Changing a nanobody against a bacterial regulatory protein of the adaptive response

The nanobody covers a surface where a helix, a short strand and neighboring loops of its target, a bacterial regulatory protein of the adaptive response, come together. The patch mixes aromatic and aliphatic side chains with a few charges and an exposed strand edge. All structures and binding effects here are computed, and only experiments could confirm them.

Target sequence: MMKKLTPSVAMSEHQALYAALSARDRKFDGRFFVGVSSTGIYCRPVCSARTPKSENCSFYPSAAAAELAGFRPA

Starting nanobody: QVQLQESGGGLVQAGGSLRLSCAASGSDVSLFSMGWYRQAPGKEREFVATIGLTGSTYYADSVKGRFTISRDNAKNTVYLQMNSLKPEDTAVYYCAVTAVTPGYRDRYYAYWGQGTQVTVSS

A model of the two together, with the target as the first chain:
Amino acid sequence: MMKKLTPSVAMSEHQALYAALSARDRKFDGRFFVGVSSTGIYCRPVCSARTPKSENCSFYPSAAAAELAGFRPA
Amino acid sequence: QVQLQESGGGLVQAGGSLRLSCAASGSDVSLFSMGWYRQAPGKEREFVATIGLTGSTYYADSVKGRFTISRDNAKNTVYLQMNSLKPEDTAVYYCAVTAVTPGYRDRYYAYWGQGTQVTVSS
């Protein structure tokens, strides 16, 4: 069961994953998925789409988690 | 799917210690914040401790100095070392994984474990 909770994520954690997305760092492929709020899609860190704005990116541990959050595959 | 399995709960006398474990399967969760929450009968679930991907930790004031959260990424597991236990620590303890969202917004999604009972007798 999922519950809405205040996240306890430090800003540096978001910055680290966003940097990996921006660099298309292959070592992260399969380790996170990015949900893009402006488009409603989720993608892998090595996806060829343009890098979204940082404030529009959320990161999930699985495709299933991104889908539960309301994103659909790119 | 991410699946979380807590263990290590039990009955302990006040002043004692317990170590809880939460093993994640189905995905590598090392890039995400993991945390512990607890719920006593008749009360709302409350935050206990969290650990981020950088190793940063945060604790509820009620447990600071007594509880220590840690993680072993090779085992895909997070731990809660609980020392100097008090009867008011009695609760079901839940492990959780949270998404990494921009800023400090309330919007997030978490996977929860099934919980492990901790009972501290006086």
């Amino acid at each position: 069961m999922m519950k809405k909770l205040t996240p306890s994520v430090a800003m540096s954690e978001h910055q680290a994953l966003y940097a990996a997305l921006s660099a298309r760092d292959r070592k992260f492929d399969g380790r996170f998925f990015v949900g893009v709020s402006s488009t409603g899609i989720y993608c892998r860190p090595v996806c060829s789409a343009r890098t979204p704005k940082s404030e529009n990116c959320s990161f999930y541990p699985s495709a299933a988690a991104a889908e539960l959050a309301g994103f659909r595959p790119a | 799917q991410v699946q979380l399995q807590e263990s290590g709960g039990g009955l302990v006398q006040a002043g004692g210690s317990l170590r809880l474990s939460c093993a994640a399967s189905g995905s590598d969760v090392s890039l995400f914040s993991m945390g512990w929450y607890r719920q006593a009968p008749g009360k709302e679930r409350e935050f206990v401790a969290t650990i981020g991907l950088t190793g940063s930790t945060y604790y509820a004031d009620s447990v600071k100095g007594r509880f220590t959260i840690s993680r072993d990424n090779a085992k895909n597991t997070v731990y809660l070392q609980m020392n100097s236990l008090k009867p008011e620590d009695t609760a079901v303890y839940y492990c959780a994984v949270t998404a990494v969202t921009p800023g400090y917004r309330d919007r997030y999604y978490a996977y929860w474990g099934q919980g492990t009972q901790v009972t501290v007798s006086s």

Numbering runs sequentially along each chain, with no antibody scheme. At the start, the binder's CDR1 lies against target L17, F28, R31, F32 and the F59 to P61 stretch. CDR2 reaches target E13, while CDR3 runs past target H14 and along the C57 to Y60 strand. Every change is in the binder, and each design is compared with the current lead, initially this starting nanobody.

The first design, G52L+P102F+Y109G, gives a predicted loss. In the lead, CDR2's G52 sits at the edge of target E13, while in CDR3, P102 nestles against target H14, E55, C57 and S58, and Y109 touches target M2 and A69. The variant cannot be placed reliably, so its contacts are unknown. Crowding from the larger side chains and loss of the tyrosine are both possible causes.

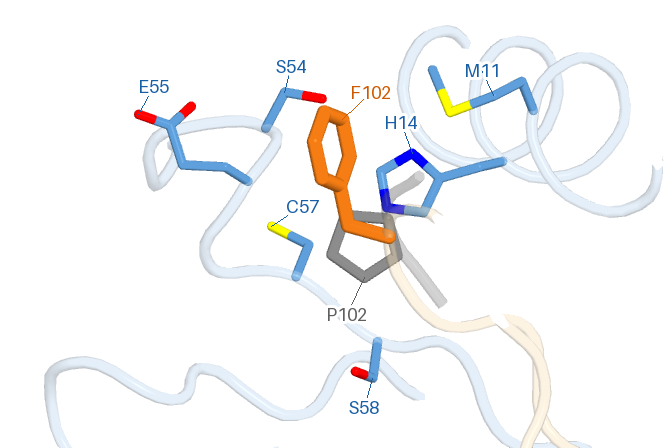
P102F near target H14, E55, C57 and S58, with the old side chain in gray, the new one in orange and target residues in blue. Only one of the repeated predictions is pictured each time, with dashes for its possible hydrogen bonds; a bond that most other predictions lack is treated as absent in the text.

With S33P+L53R+Y111L, predicted binding is improved. CDR1 position 33 trades a hydrogen bond to target E13 for nonpolar contact with target V9. R53 in CDR2 keeps the backbone hydrogen bond to E13 but leaves target L17. In CDR3, L111 still touches target P61, without the tyrosine's hydrogen bonds to S62 and the A65 backbone. Mostly contacts are lost, so they do not readily explain the gain. This becomes the current lead, with all three changes.

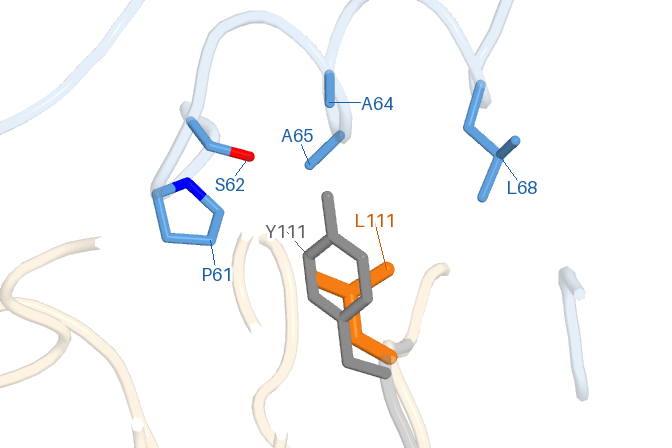
Y111L beside target P61, S62 and A65.

D28Q+P102V+A110V reduces predicted binding. Neutral Q28 in CDR1 still touches target R31 but cannot form the aspartate's salt bridge, and binder S30 loses its hydrogen bond to that arginine too. V102 keeps target H14 and E55 but loses C57 and S58. V110 in CDR3 newly reaches target A65, which apparently does not compensate.

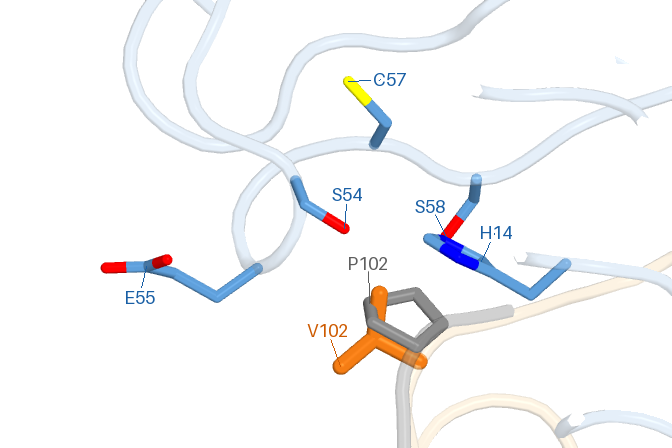
P102V among target H14, E55, C57 and S58.

For D28G+F32L+Y108R, the result is a predicted loss. Glycine removes the salt bridge to target R31. Leucine at CDR1 position 32 touches target L17, F59 and P61, but gives up the phenylalanine's contacts with target F32 and Y60. R108 in CDR3 leaves target K4 and L5. The binder also shifts, with its R105 pairing with target E13 as R53 lets go, so the cost is hard to assign.

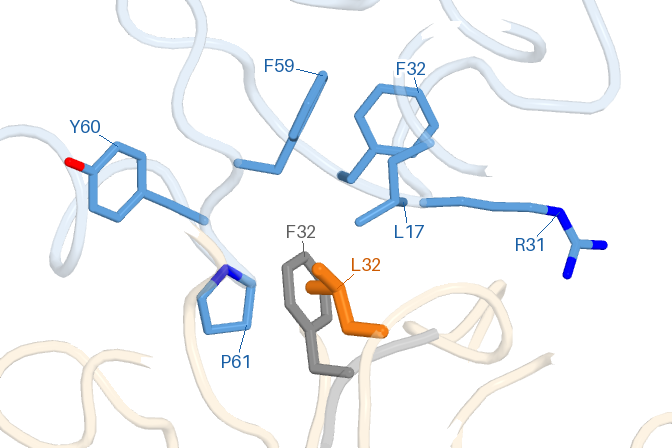
Binder F32L near target L17, F32, F59, Y60 and P61.

G52R alone leaves predicted binding essentially unchanged. Where glycine only grazes target V9 and E13, arginine lies against target S8 and forms a salt bridge with E13. There is evidently room for a long side chain, but the cost of ordering it and stripping water from the charges may cancel the benefit. The current lead keeps G52.

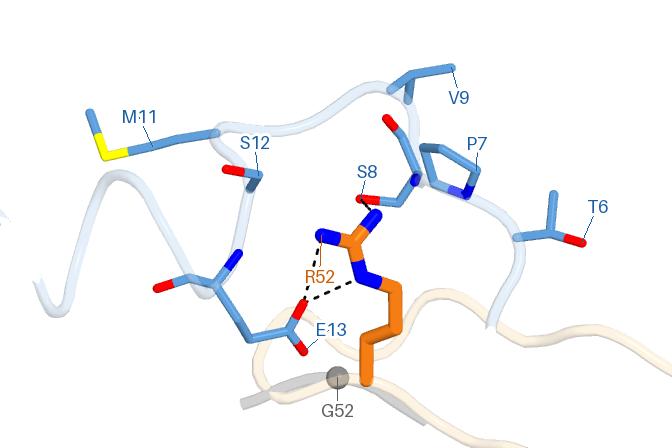
G52R near target S8, V9 and E13.

L31I+F32V+S56Y produces a large predicted loss. In the lead, CDR1's L31 rests on target L17, F28 and R31, binder F32 sits against target F32, F59, Y60 and P61, and CDR2's S56 just brushes target V9. No dependable binding mode emerges for the variant. Isoleucine and valine branch close to the backbone and may fill this hydrophobic patch poorly, though the tyrosine could also contribute.

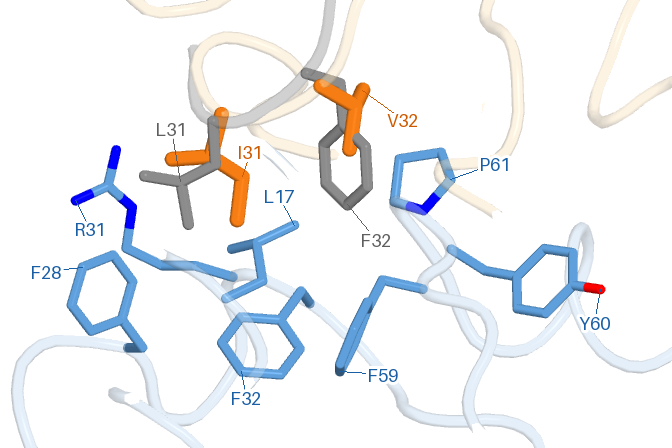
Binder L31I and F32V facing target L17, F28, R31, F32 and F59.

T98S brings a predicted gain. The CDR3 threonine touches target L5, whereas serine has no lasting contact. The new interactions are elsewhere in the loop: binder R107 meets L5 and forms a salt bridge with target E13, and binder Y108 settles against target Y60. Binder R53 and Y109 lose some contact. Removing a methyl group may let CDR3 sit more favorably. S98 is carried into the new lead.

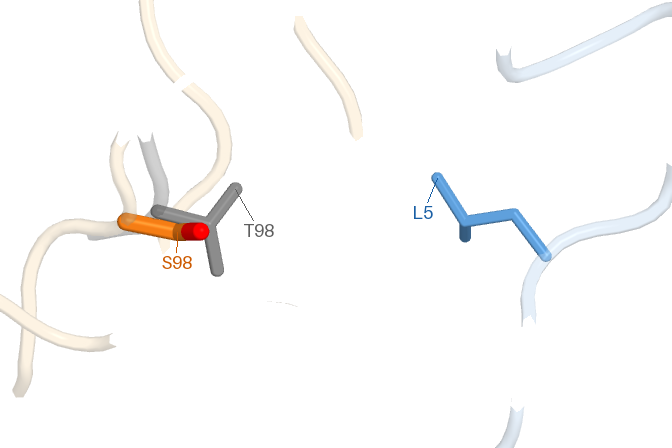
T98S next to target L5.

Under S30R+P102V+R105P, predicted binding is sharply reduced. R30 replaces a hydrogen bond to target R31 with a positive charge close to that arginine, a likely repulsion. V102 again loses target S58. CDR3 position 105 has little target contact before or after, but proline restricts the backbone. The binder shifts, and both the R107 salt bridge and Y108's contact with target Y60 disappear.

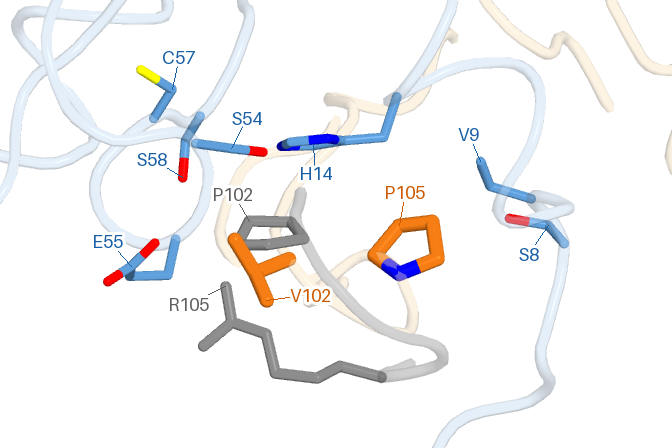
P102V and R105P, with target S8, V9, H14, E55 and S58.

Predicted binding improves with S27L+V29I+Y108E. In CDR1, L27 lies against target P61, which serine only skims in the lead, while position 29 stays off the target. E108 gives up most of the tyrosine's contact with target Y60. Binder V97 also reaches P61 as L111 leaves it. Better nonpolar cover of the proline ring is a plausible reason, though no change is tested alone. All three enter the current lead.

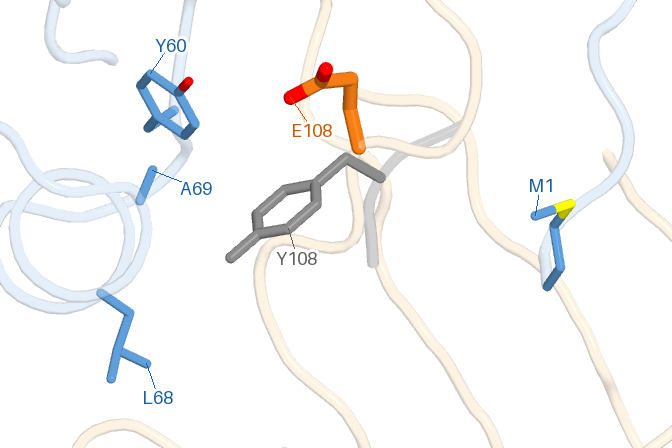
Y108E near target Y60, L68 and A69.

L27M+Y58H+S98D comes out as a predicted loss. M27 keeps the contact with target P61, but H58 in CDR2 loses the tyrosine's contact with target K3, and D98 makes only a glancing approach to target T6. The smaller ring may cover the lysine less well, or a charge at 98 may disturb CDR3.

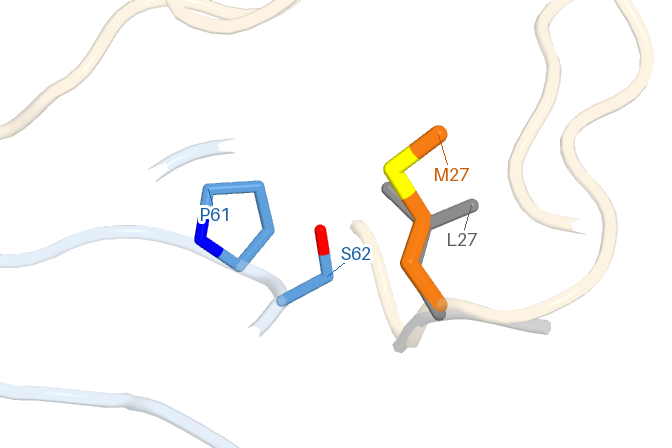
L27M beside target P61 and S62.

Binder F32L on its own causes a large predicted loss. The phenylalanine sits against target F32, F59, Y60 and P61, and with leucine there is no trustworthy placement of the nanobody. Here the effect belongs to one residue. Hydrophobicity alone seems insufficient, and a broad, flat ring probably fits this aromatic cluster better. Leucine did yield a shifted complex earlier, in a different sequence, but that design also lost ground.

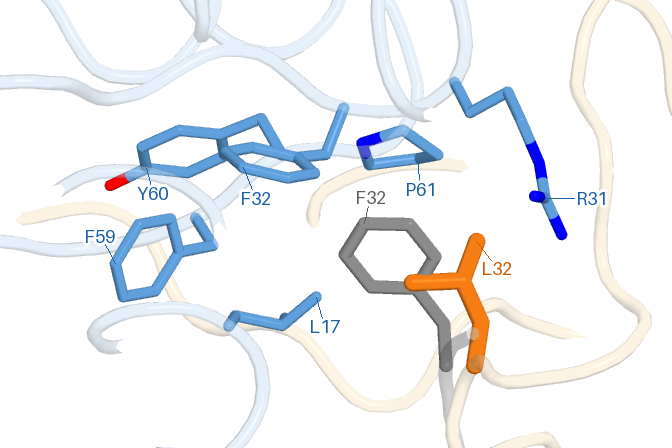
Binder F32L laid onto the current lead's pose, with target F32, F59, Y60 and P61.

G35E+V97N+G103V reduces predicted binding substantially. E35, at the end of CDR1, only brushes target K4 and L5. N97 still meets target P61, now with a polar amide, and CDR3 position 103 remains off the target. Binder L31 loses target L17 and V100 loses target F59, despite a new salt bridge from R53 to target E13. Replacing the glycines may distort the loops, and asparagine may suit the proline poorly.

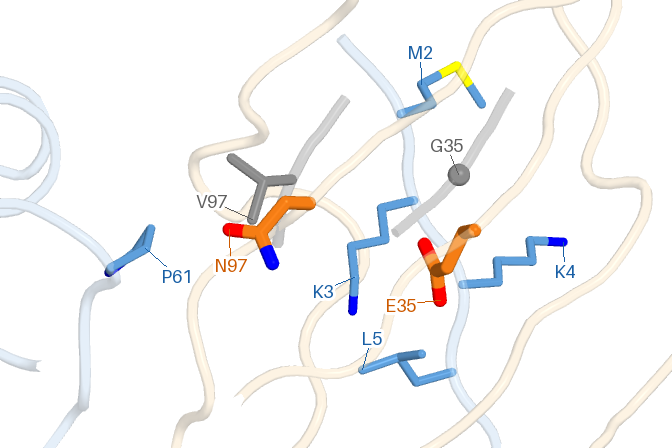
G35E and V97N, with target K4, L5 and P61.

The single change A96N gives a predicted loss. Neither residue, at the base of CDR3, holds a contact with the target, so the interface offers no explanation. A larger polar group might upset the packing that supports the loop.

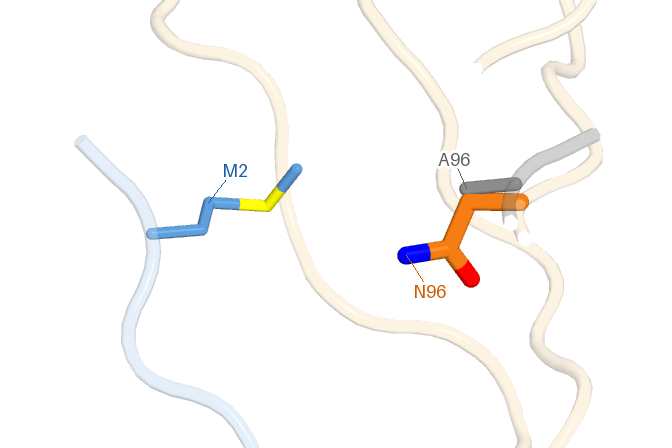
A96N, shown with target M2.

With L27F+F32V+Y109F, the predicted loss is large. In the lead, L27 covers target P61, binder F32 occupies the aromatic cluster and Y109 grazes target M2. The variant's position is too uncertain to read contacts from. Removal of the ring at 32 is the likeliest cause, given the result for leucine alone.

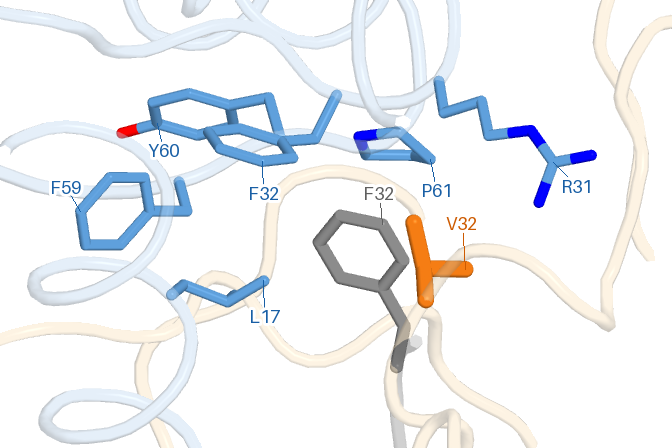
Binder F32V facing target F32, F59, Y60 and P61.

Predicted binding is reduced by I29F+D106G+L111Y. F29 stays clear of the target, and G106 in CDR3 gives up a faint contact with target K4. Restoring Y111 recovers contact with target P61 and the hydrogen bond to S62, but binder V97 loses P61 and V100 loses target F59. The tyrosine may compete with V97 for space, or the other changes may reshape the loops.

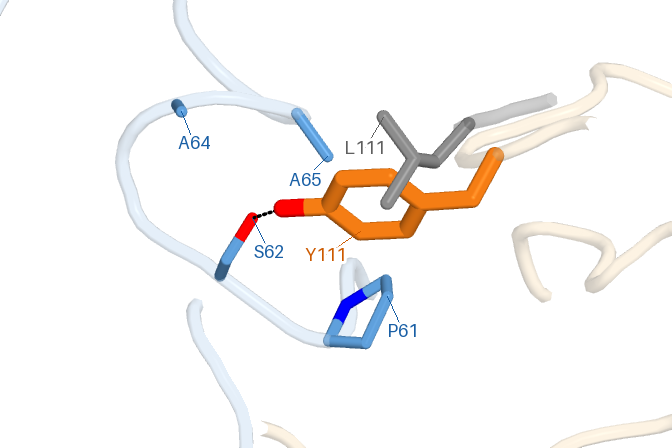
L111Y beside target P61, S62 and A65.

A110Q results in a predicted loss. Alanine sits against target P61, whereas glutamine reaches target Y60 and A65 instead, and binder F47, S56 and Y104 pick up contacts elsewhere. Those additions do not help overall. A small side chain may simply fit best here, consistent with the loss in the design containing V110.

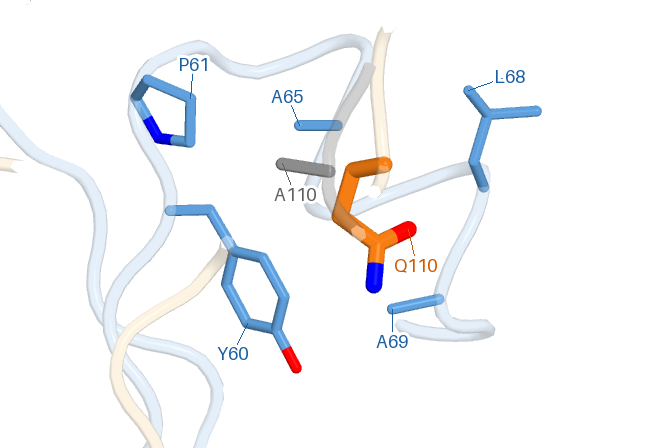
A110Q near target Y60, P61 and A65.

The best design overall is therefore the current lead, S27L+V29I+S33P+L53R+T98S+Y108E+Y111L. Its predicted binding is much improved over the start, and its interface is modelled with confidence.

Final nanobody: QVQLQESGGGLVQAGGSLRLSCAASGLDISLFPMGWYRQAPGKEREFVATIGRTGSTYYADSVKGRFTISRDNAKNTVYLQMNSLKPEDTAVYYCAVSAVTPGYRDREYALWGQGTQVTVSS

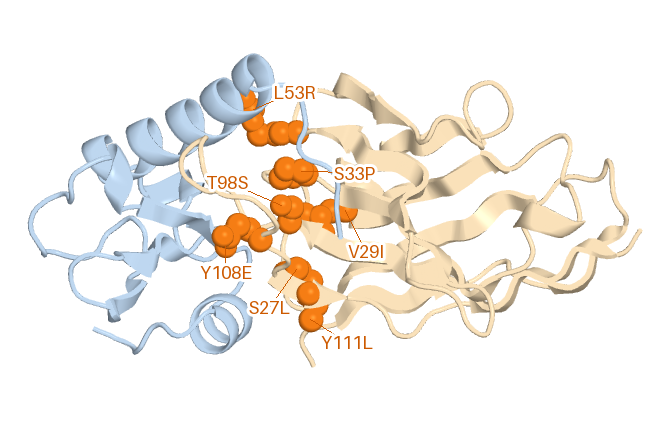
The final complex, with the target in pale blue, the binder in pale orange and side chains that differ from the start as orange spheres.

Against this target, the predictions favor a hydrophobic center with well-matched shapes. The clearest requirement is phenylalanine at binder position 32, against target F32, F59, Y60 and P61. Beside it, binder L31 covers target L17 and F28, while L27, V97 and a small A110 surround target P61. In CDR3, V100 forms a backbone hydrogen bond with target F59, and P102 fits against H14 and the strand. At the rim, target R31 is met by an acidic D28 and a small, polar S30. V100 is never varied, and the evidence for 27, 28, 30, 31, 97 and 102 comes only from combined changes.

The predictions also favor small residues supporting CDR3, namely A96 and S98. They argue against aliphatic replacements at 32, glutamine at 110 and, less directly, a positive charge beside target R31 or replacement of P102. Extra contacts are not enough by themselves, since even a new salt bridge to target E13 can leave predicted binding unchanged.